Editing an antibody Fv against a Stenotrophomonas DUF4339 domain-containing protein

The target, a DUF4339 domain-containing protein from Stenotrophomonas: MTQWYFHASAQADRIGPLDDPAARRYAQANPRALAWCQGMSGWTSIAEVPELQSGAPGMPHTPPPV

The starting design, numbered sequentially along each chain: VH: QVQLQESGPGLVKPSETLSLTCTVSGGSISGRNIYWGWIRQPPGKGLEWIGSIYYTGYSYYNPSLKSRVTISVDTSKNQFSLKMNSMTAADTAVYYCARLKLVIIIGPSLSFYAYFDYWGQGTLVTVSS VL: QSALTQPPSVSGAPGQRVAISCTGSSANIGALNFVHWYQQLPRTAPKLLIYGNSNRASGVPDRFSGSQSGTSASLVITGLQPEDEADYFCQSWDDSLSAEVFGTGTKVTVL

Structure prediction before any mutation:
Amino acid sequence: MTQWYFHASAQADRIGPLDDPAARRYAQANPRALAWCQGMSGWTSIAEVPELQSGAPGMPHTPPPV
Amino acid sequence: QVQLQESGPGLVKPSETLSLTCTVSGGSISGRNIYWGWIRQPPGKGLEWIGSIYYTGYSYYNPSLKSRVTISVDTSKNQFSLKMNSMTAADTAVYYCARLKLVIIIGPSLSFYAYFDYWGQGTLVTVSS
Amino acid sequence: QSALTQPPSVSGAPGQRVAISCTGSSANIGALNFVHWYQQLPRTAPKLLIYGNSNRASGVPDRFSGSQSGTSASLVITGLQPEDEADYFCQSWDDSLSAEVFGTGTKVTVL
């Protein structure tokens, strides 16, 4: 199960973990947020994360160490 | 230097669709952490963001305009485009294309923001019968 | 009801200091979303002036400075020059609107 994390505004408020349905809803409401799940090299614009843009194949899914 | 140039008709009839294209030169439209935006300015008035698009085709829009706006990208031509349906006199404005640069700063905490660093010269679109 | 409000105009003599406020809300500047500033000379496109609250864009003189506090931001021009006569716009992201928002704009007049 993928656990998604987000930063929606410019500083410090991490959101998550969210499952795939909740993450897609969050990304739709927050199109400029940065997203991350395990296997990603770092915080990434939703524009580069097809999984959050509805229906796309999954990427590796473990959150970064805190 | 990255340069942007708007092109399209300067006159649109009421109820018809505006179609504009922005040609990007001096750099690739397929840049990472770069969005491409449309902004408009009615004569003598302020700036209104219309929407932005990433080279992958991911787009997001001003919610007040979203129902009648589509932005698209053609990476093979290094261009992105605006279509706006159901034009009225209130849509008369100078239309700008611009590059929206995303900056991600990793420090003691994460910070990020985006700003319009390059603008086209603008094109006046008049909605009139 | 703009999300970011600016005074309609400010004026100063050459060499003087002028300040332009950008008043936001808890949904934009108060949510710690960064503020950017644009200069628009008459009949020209906007040009980036300040980004990330306080960083000057390339080629911008150090007499331009930006700051943010609470739900507001400020652009200050010291040593006002005749060529600074322009419209100035702030810009940020608004969390509630899910939109890029521009301020209402300020005309700077050099007397």
């Amino acid at each position: 199960m993928t656990q998604w994390y987000f930063h929606a505004s410019a500083q410090a408020d991490r959101i998550g973990p969210l499952d795939d349905p909740a993450a897609r809803r969050y990304a739709q409401a927050n199109p400029r947020a940065l997203a991350w799940c395990q296997g990603m090299s770092g915080w990434t614009s939703i524009a580069e994360v097809p999984e959050l843009q509805s229906g796309a194949p999954g990427m590796p899914h473990t959150p970064p160490p805190v | 230097q990255v340069q942007l140039q708007e092109s399209g008709p300067g006159l649109v009839k009421p109820s018809e669709t505006l179609s504009l294209t922005c040609t990007v030169s001096g750099g690739s439209i397929s840049g990472r952490n770069i969005y491409w935006g449309w902004i408009r300015q009615p004569p003598g008035k302020g700036l209104e963001w219309i929407g932005s698009i990433y080279y992958t085709g991911y787009s997001y829009y001003n919610p007040s305009l979203k129902s009648r706006v589509t932005i698209s990208v053609d990476t093979s031509k290094n261009q992105f485009s605006l279509k706006m349906n159901s034009m009225t006199a209130a849509d008369t404005a100078v239309y700008y294309c611009a590059r929206l640069k995303l900056v991600i700063i990793i420090g003691p905490s994460l910070s990020f923001y985006a700003y319009f660093d390059y603008w086209g010269q603008g094109t006046l679109v008049t909605v009139s019968s | 009801q703009s999300a970011l409000t600016q005074p309609p105009s400010v004026s100063g003599a050459p060499g003087q200091r002028v300040a332009i406020s950008c008043t936001g809300s808890s949904a934009n500047i108060g949510a710690l979303n960064f503020v950017h500033w644009y200069q628009q000379l008459p009949r020209t496109a906007p040009k980036l002036l300040i980004y990330g609250n306080s960083n000057r864009a390339s080629g911008v003189p150090d007499r331009f400075s930006g700051s943010q506090s609470g739900t507001s931001a400020s652009l200050v021009i010291t040593g006002l020059q005749p060529e600074d006569e322009a419209d100035y716009f702030c810009q940020s992201w608004d969390d509630s609107l899910s939109a890029e928002v521009f301020g209402t704009g300020t005309k700077v007049t050099v007397l």

All structures and outcomes here come from a computer model, so binding is predicted and never measured.

Step 1. VH Y54, in CDR-H2, lies against target A47 and E48 and hydrogen-bonds to E48. What does a smaller polar ring, Y54->H, do here? Result: Predicted affinity is about the same, and tyrosine stays. Histidine makes the same contacts, and the backbone of VH N33 adds a hydrogen bond to E48. Either ring seems able to cover this helix and bond to its glutamate.

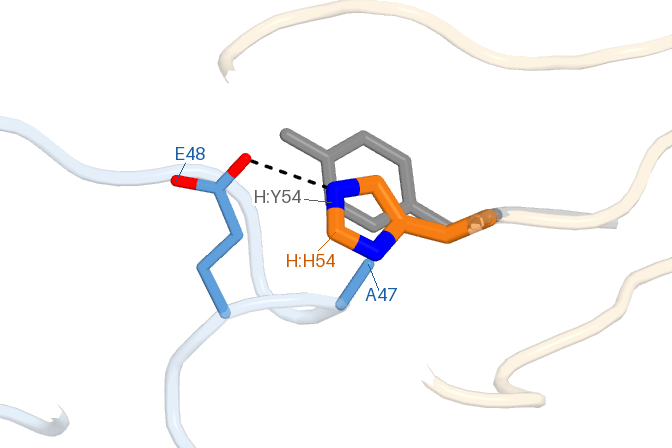
VH Y54->H beside target A47 and E48, with the old side chain gray, the new one orange and target residues blue. Each close-up shows one of several predicted models, with close polar atoms joined by dashes; the text follows the consensus of the predictions, so the two can differ.

Step 2. VH F112, in CDR-H3, sits against target H7, S9, A10 and L34. How does the larger ring of F112->W fare? Result: It comes out behind in the prediction and is dropped. Tryptophan reaches A8 and A33 but leaves H7, and VL S98 loses its hydrogen bond to the target A29 backbone. The extra bulk may disturb how the neighboring loops sit.

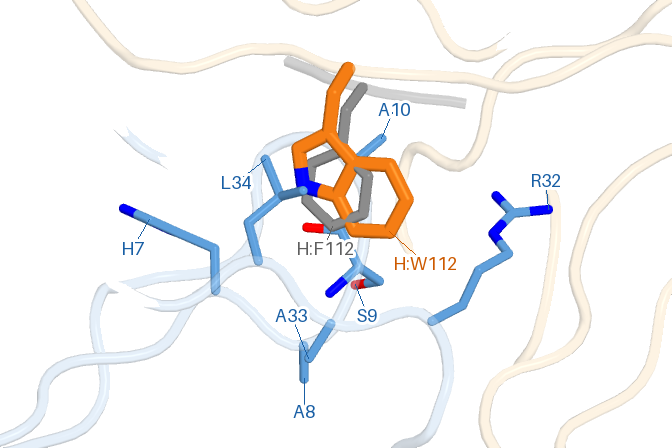
VH F112->W among target H7, A8, S9, A10, A33 and L34.

Step 3. VH I106, also in CDR-H3, has no lasting contact with the target. What happens when I106->E puts a charge there? Result: The edit is predicted to strengthen binding and joins the best design so far. Glutamate lies against target W43 and hydrogen-bonds to its backbone. A carboxylate can accept a bond from a backbone NH, as isoleucine's side chain cannot, and this probably anchors the loop.

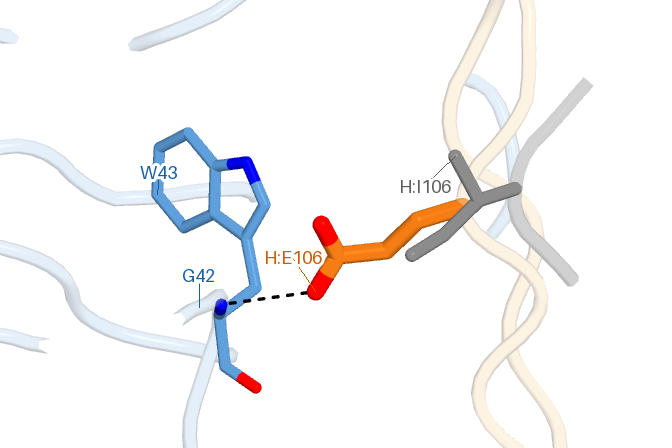
VH I106->E near target G42 and W43.

Step 4. VH E106 now touches target W43 and bonds to its backbone. How does an aromatic ring, E106->F, compare? Result: Predicted affinity is lower, so glutamate stays. Phenylalanine finds no stable contact, although VH Y58 gains a hydrogen bond to the target P31 backbone. With neither isoleucine nor phenylalanine engaging, the position appears to need a polar group.

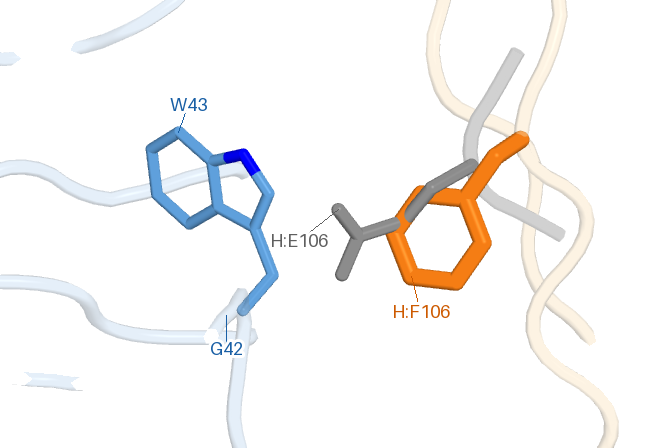
VH E106->F near target G42 and W43.

Step 5. VH Y58 covers target I46, A47 and Q53, while VL W93, in CDR-L3, rests on target P31 and R32. What follows from VH Y58->T together with VL W93->E? Result: The pair falls far behind in the prediction and is discarded. The model cannot place the binder with confidence, so there are no new contacts to read. Removing two broad rings probably costs too much packing, but their shares cannot be separated.

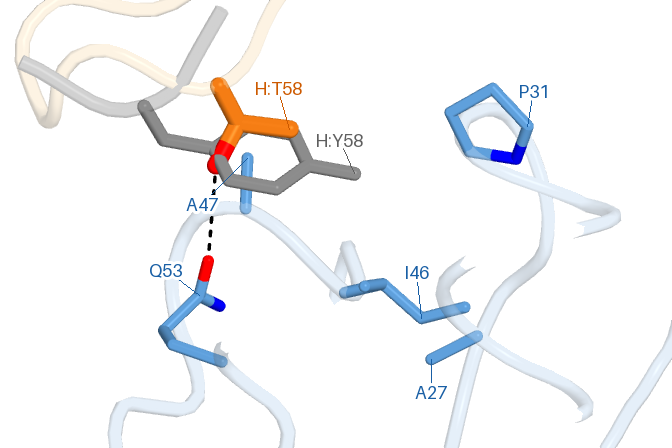
VH Y58->T with target P31, I46, A47 and Q53.

Step 6. VH F112 contacts target H7, S9, A10 and L34, and VH A114 only grazes target R32. What if F112->W is paired with A114->D? Result: Together they are predicted to weaken binding, and neither is kept. Tryptophan holds H7 this time, adds A8 and makes a backbone hydrogen bond with A10. Aspartate forms a salt bridge with target R32, but VL E100 loses its own, and VL W93 leaves target P31. The new bridge may merely replace the old one, and tryptophan was already unfavorable alone.

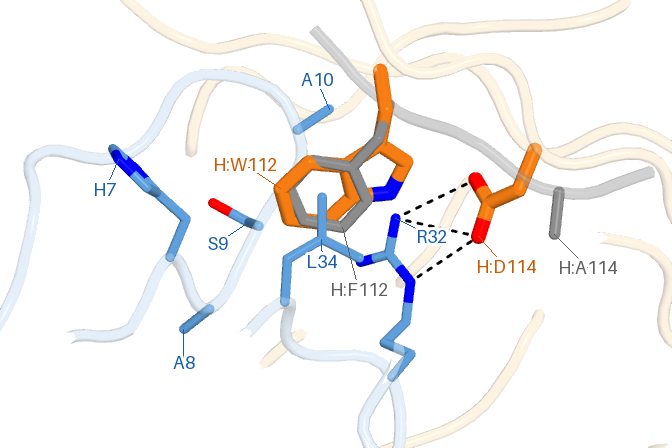
VH F112->W and A114->D with target H7, A8, S9, A10, R32 and L34.

Step 7. VH L110, in CDR-H3, nestles against target H7, L34 and W43. What does L110->N, similar in size but polar, change? Result: The prediction puts it behind, and leucine remains. Asparagine keeps H7 and W43 but loses L34, and VH E106 lets go of W43. An amide probably suits this largely nonpolar patch poorly, with effects that spread along the loop.

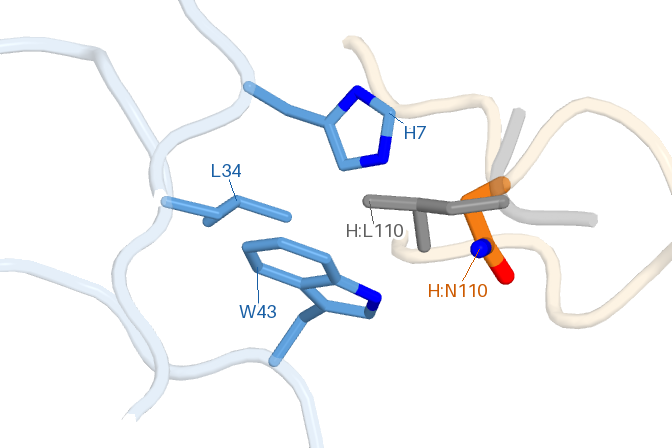
VH L110->N with target H7, L34 and W43.

Step 8. Next door, VH S111 only brushes target A10 and Q11. What comes of removing its side chain with S111->G? Result: Predicted affinity drops, so serine stays. Glycine has no persistent contact, and VH E106 again loses both its bond and its packing at W43. Glycine's flexibility may loosen the loop shape that presents the glutamate.

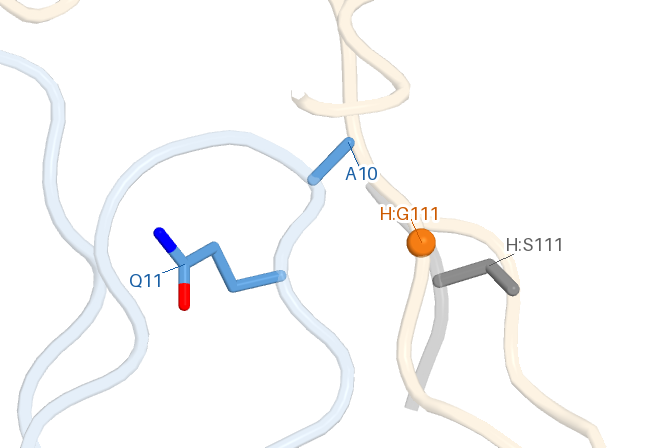
VH S111->G beside target A10 and Q11.

Step 9. VH I104, in CDR-H3, presses on target L34. How does the site respond to I104->Y? Result: Predicted affinity is far lower, and the edit is dropped. Tyrosine hardly reaches L34, VH E106 loses W43, and VH F112 leaves H7 while picking up target R32. The long ring likely cannot fit where the compact isoleucine does, and so shifts the loop.

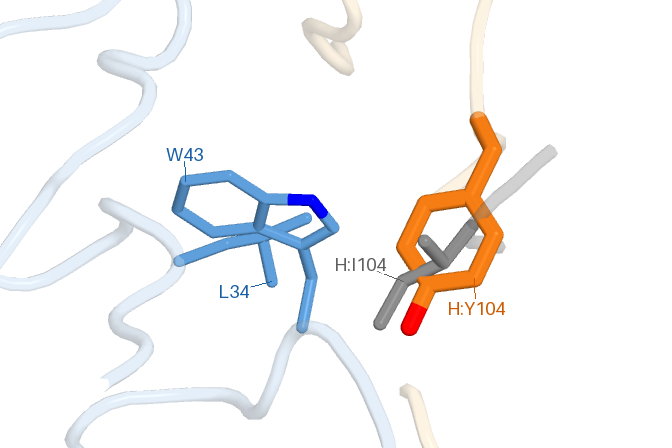
VH I104->Y with target L34 and W43.

Step 10. VH Y35, in CDR-H1, hydrogen-bonds to target S45 and lies on A47, while VL N33, in CDR-L1, skims target S9 and A10. What do VH Y35->W and VL N33->Y do together? Result: They come out behind in the prediction and are not carried forward. Tryptophan keeps A47 without the S45 bond, and the new tyrosine leans on S9. The missing hydroxyl could matter, as could added bulk in CDR-L1, and this step cannot tell them apart.

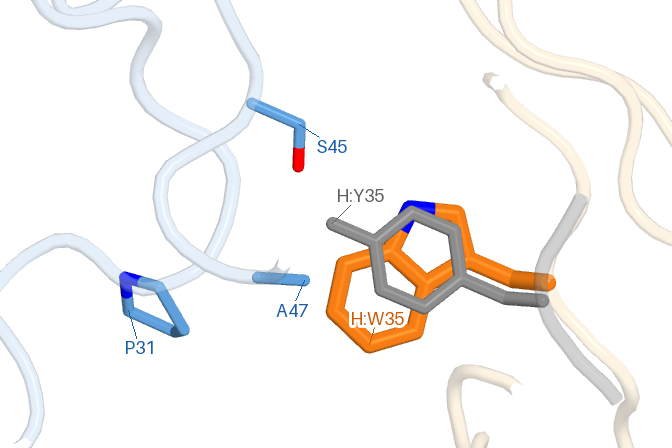
VH Y35->W with target P31, S45 and A47.

Step 11. With VH Y35 still on target S45 and A47, and VH S111 at the edge of A10 and Q11, what about Y35->W plus S111->K? Result: Predicted binding is essentially unchanged, and the best design so far stands. Tryptophan again lacks the S45 bond, while lysine lies along Q11. VH Y58 gains target P31 as VL W93 loses it, and VH L110 leaves L34. Gains and losses may cancel, and the S45 bond does not look indispensable.

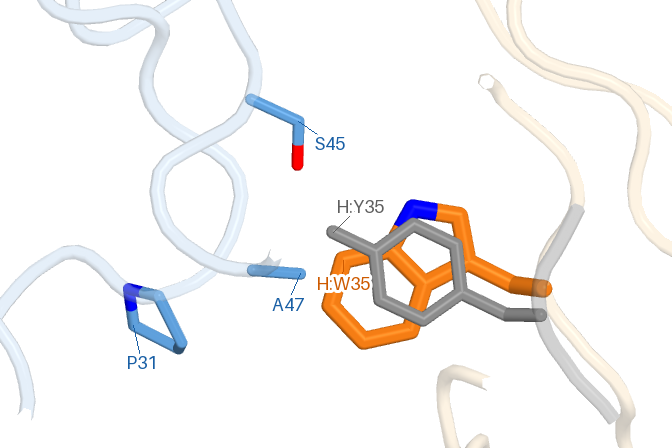
VH Y35->W, again with target P31, S45 and A47.

Step 12. VH Y54 contacts target A47 and E48, and VH Y58 spans I46, A47 and Q53. What is the effect of Y54->N with Y58->G? Result: The pair is predicted to weaken binding, so both tyrosines stay. Asparagine retains only A47, and glycine scarcely touches it. The VH N33 backbone bonds to E48, but that apparently cannot replace the rings covering this helix. Which edit costs more is unresolved.

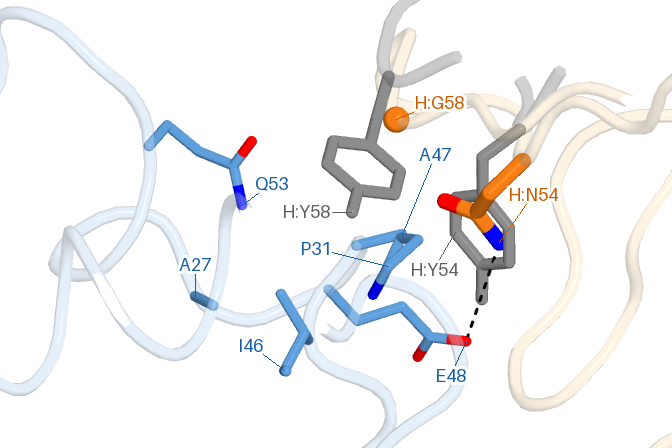
VH Y54->N and Y58->G with target I46, A47, E48 and Q53.

Step 13. VH S111 makes only glancing contact with target A10 and Q11. What does the rigid ring of S111->P do? Result: This design trails in the prediction and is set aside. Proline touches the same residues just as lightly and VL D95 gains a hydrogen bond to target S9, but VH E106 comes off W43. Glycine and proline both alter backbone preferences, whereas the design with lysine keeps the E106 contacts, so this position probably helps shape the loop.

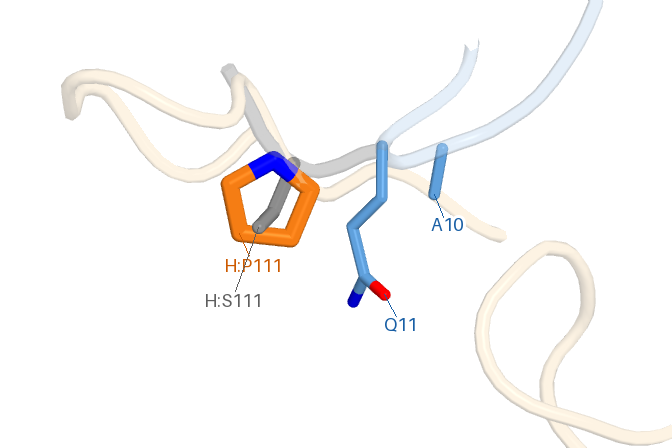
VH S111->P beside target A10 and Q11.

Step 14. VH Y35 meets target S45 and A47, and VH Y55, in CDR-H2, just reaches target E48. How do Y35->K and Y55->I fare together? Result: They are predicted to weaken binding greatly, and neither is kept. No reliable bound arrangement emerges. Lysine may be a poor substitute for a ring against A47, or Y55 may support its own loop, but neither edit is tested alone.

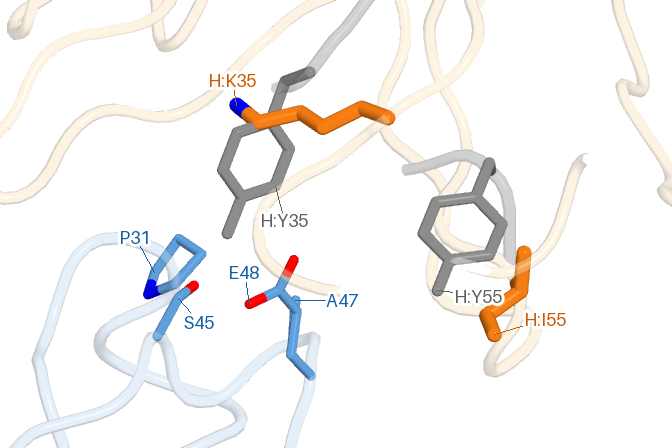
VH Y35->K and Y55->I with target S45, A47 and E48.

Step 15. VH N33, in CDR-H1, lightly touches target S45. What difference does the charge of N33->D make? Result: The prediction is about level, and asparagine stays. Aspartate is just as marginal at S45, while VH S111 gains a hydrogen bond to target Q11. This side chain seems too peripheral for the swap to matter.

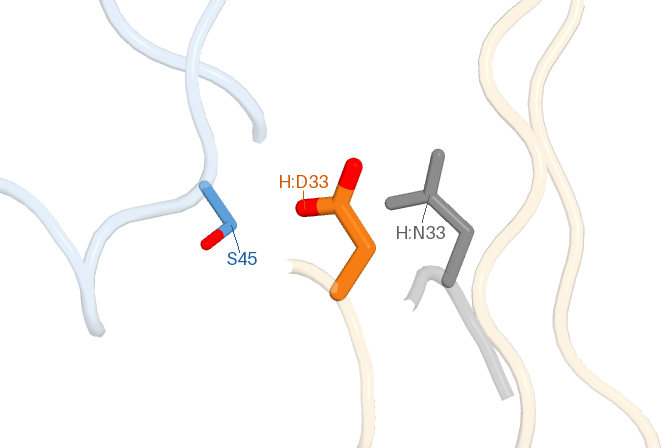
VH N33->D near target S45.

Step 16. VH R32, in CDR-H1, now barely reaches target E48, and VL D95, in CDR-L3, grazes target S9. What happens with VH R32->K and VL D95->R? Result: Predicted affinity is higher, and both edits enter the best design so far. Lysine remains marginal at E48, while the new arginine settles against S9. Backbone hydrogen bonds form between VH L110 and target Q11 and between VL L32 and target A10, and L32 also reaches A12. A closer fit along this target loop may explain the gain, though the step isolates neither edit.

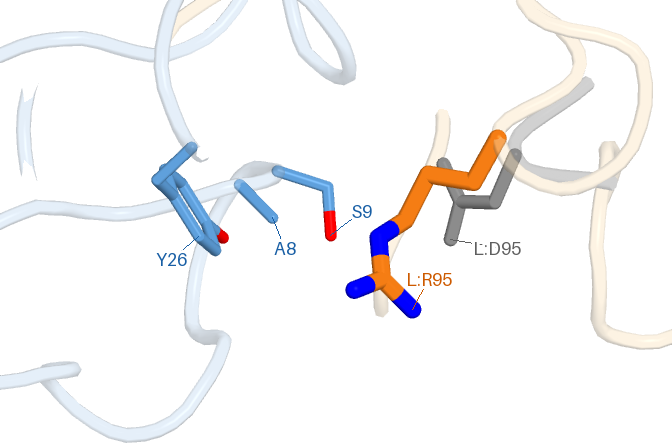
VL D95->R with target A8, S9 and Y26.

Step 17. VL L32, in CDR-L1, lies against target Q11 and A12, and its backbone hydrogen-bonds to S9 and A10. What does L32->G do to predicted binding? Result: It comes out ahead and is carried forward. Glycine only skims S9, A10 and Q11, the VL A31 backbone takes up a bond to S9, and VL R95 moves off S9. The contacts do not explain the gain, though glycine may let the loop adopt a less strained shape.

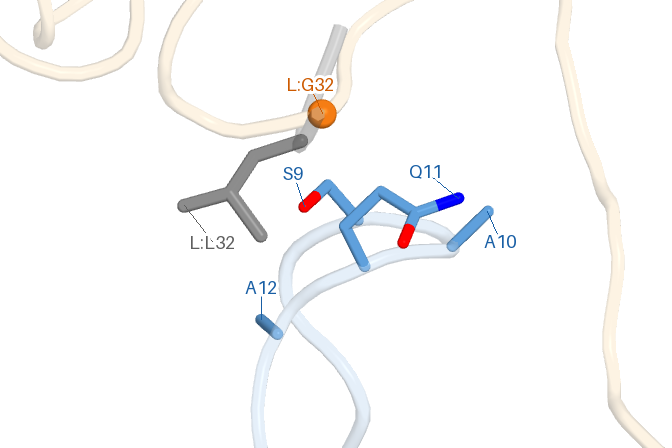
VL L32->G beside target S9, A10, Q11 and A12.

Step 18. VH K32 is barely in contact with target E48. What does restoring arginine, K32->R, bring? Result: Predicted affinity hardly moves, so lysine stays. Arginine forms a salt bridge with E48, but an exposed ion pair competes with water and may add little. The tie also suggests that VL D95->R supplies the gain in step 16, although the background now includes VL G32.

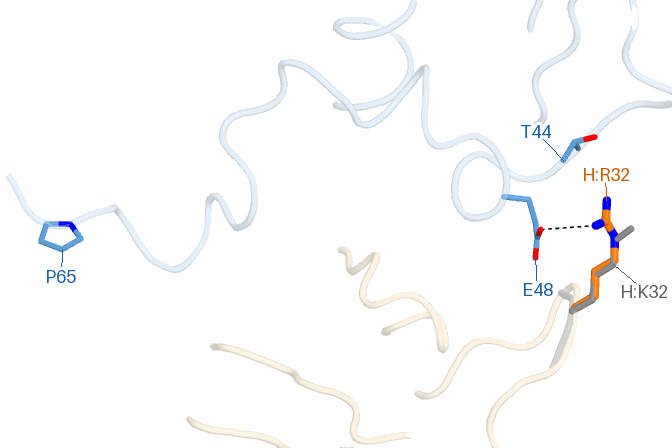
VH K32->R with target T44, E48 and P65.

The best design overall carries VH R32->K and I106->E with VL L32->G and D95->R, and it comes out far ahead of the start in the prediction, with a confidently modelled interface.

Its sequence: VH: QVQLQESGPGLVKPSETLSLTCTVSGGSISGKNIYWGWIRQPPGKGLEWIGSIYYTGYSYYNPSLKSRVTISVDTSKNQFSLKMNSMTAADTAVYYCARLKLVIIEGPSLSFYAYFDYWGQGTLVTVSS VL: QSALTQPPSVSGAPGQRVAISCTGSSANIGAGNFVHWYQQLPRTAPKLLIYGNSNRASGVPDRFSGSQSGTSASLVITGLQPEDEADYFCQSWDRSLSAEVFGTGTKVTVL

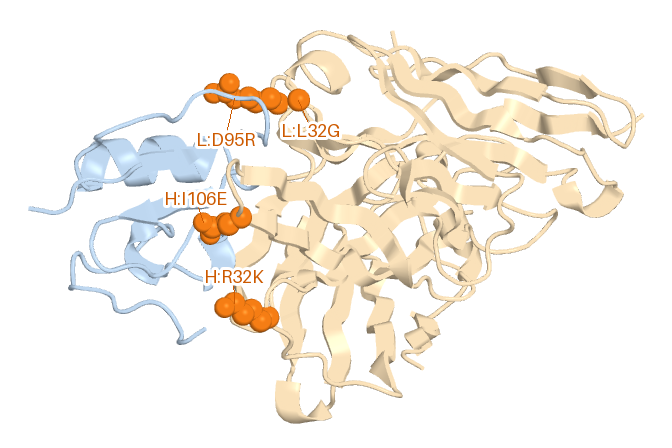
The final complex, with the target pale blue, the binder pale orange and side chains that differ from the start as orange spheres.

What does this target want from a binder? The predictions favor a CDR-H3 that fits the patch around target H7, L34 and W43, with compact nonpolar side chains at VH I104 and L110, phenylalanine at VH 112, and glutamate at VH 106 to bond to the W43 backbone. Several designs that fall behind lose that glutamate's hold even when the edit is elsewhere in the loop.

Around target I46, A47 and E48, the predictions favor keeping the rings of VH Y35, Y54 and Y58, with histidine tolerated at 54, though the evidence for 35 and 58 comes only from paired edits. Target P31 and R32 are covered by VH Y60 and VL W93, and VL E100 supplies a salt bridge to that arginine. Near the target loop from A8 to A12, the favored residues are glycine at VL 32 and probably arginine at VL 95, which ends up against target A8 and hydrogen-bonded to N30.

The predictions argue against larger rings at VH 104 or 112, asparagine at VH 110, a hydrophobic residue at VH 106, glycine or proline at VH 111, and stripping out interface aromatics in pairs. A new salt bridge or hydrogen bond does not by itself mean higher predicted affinity, so each edit is best judged by what the whole interface keeps.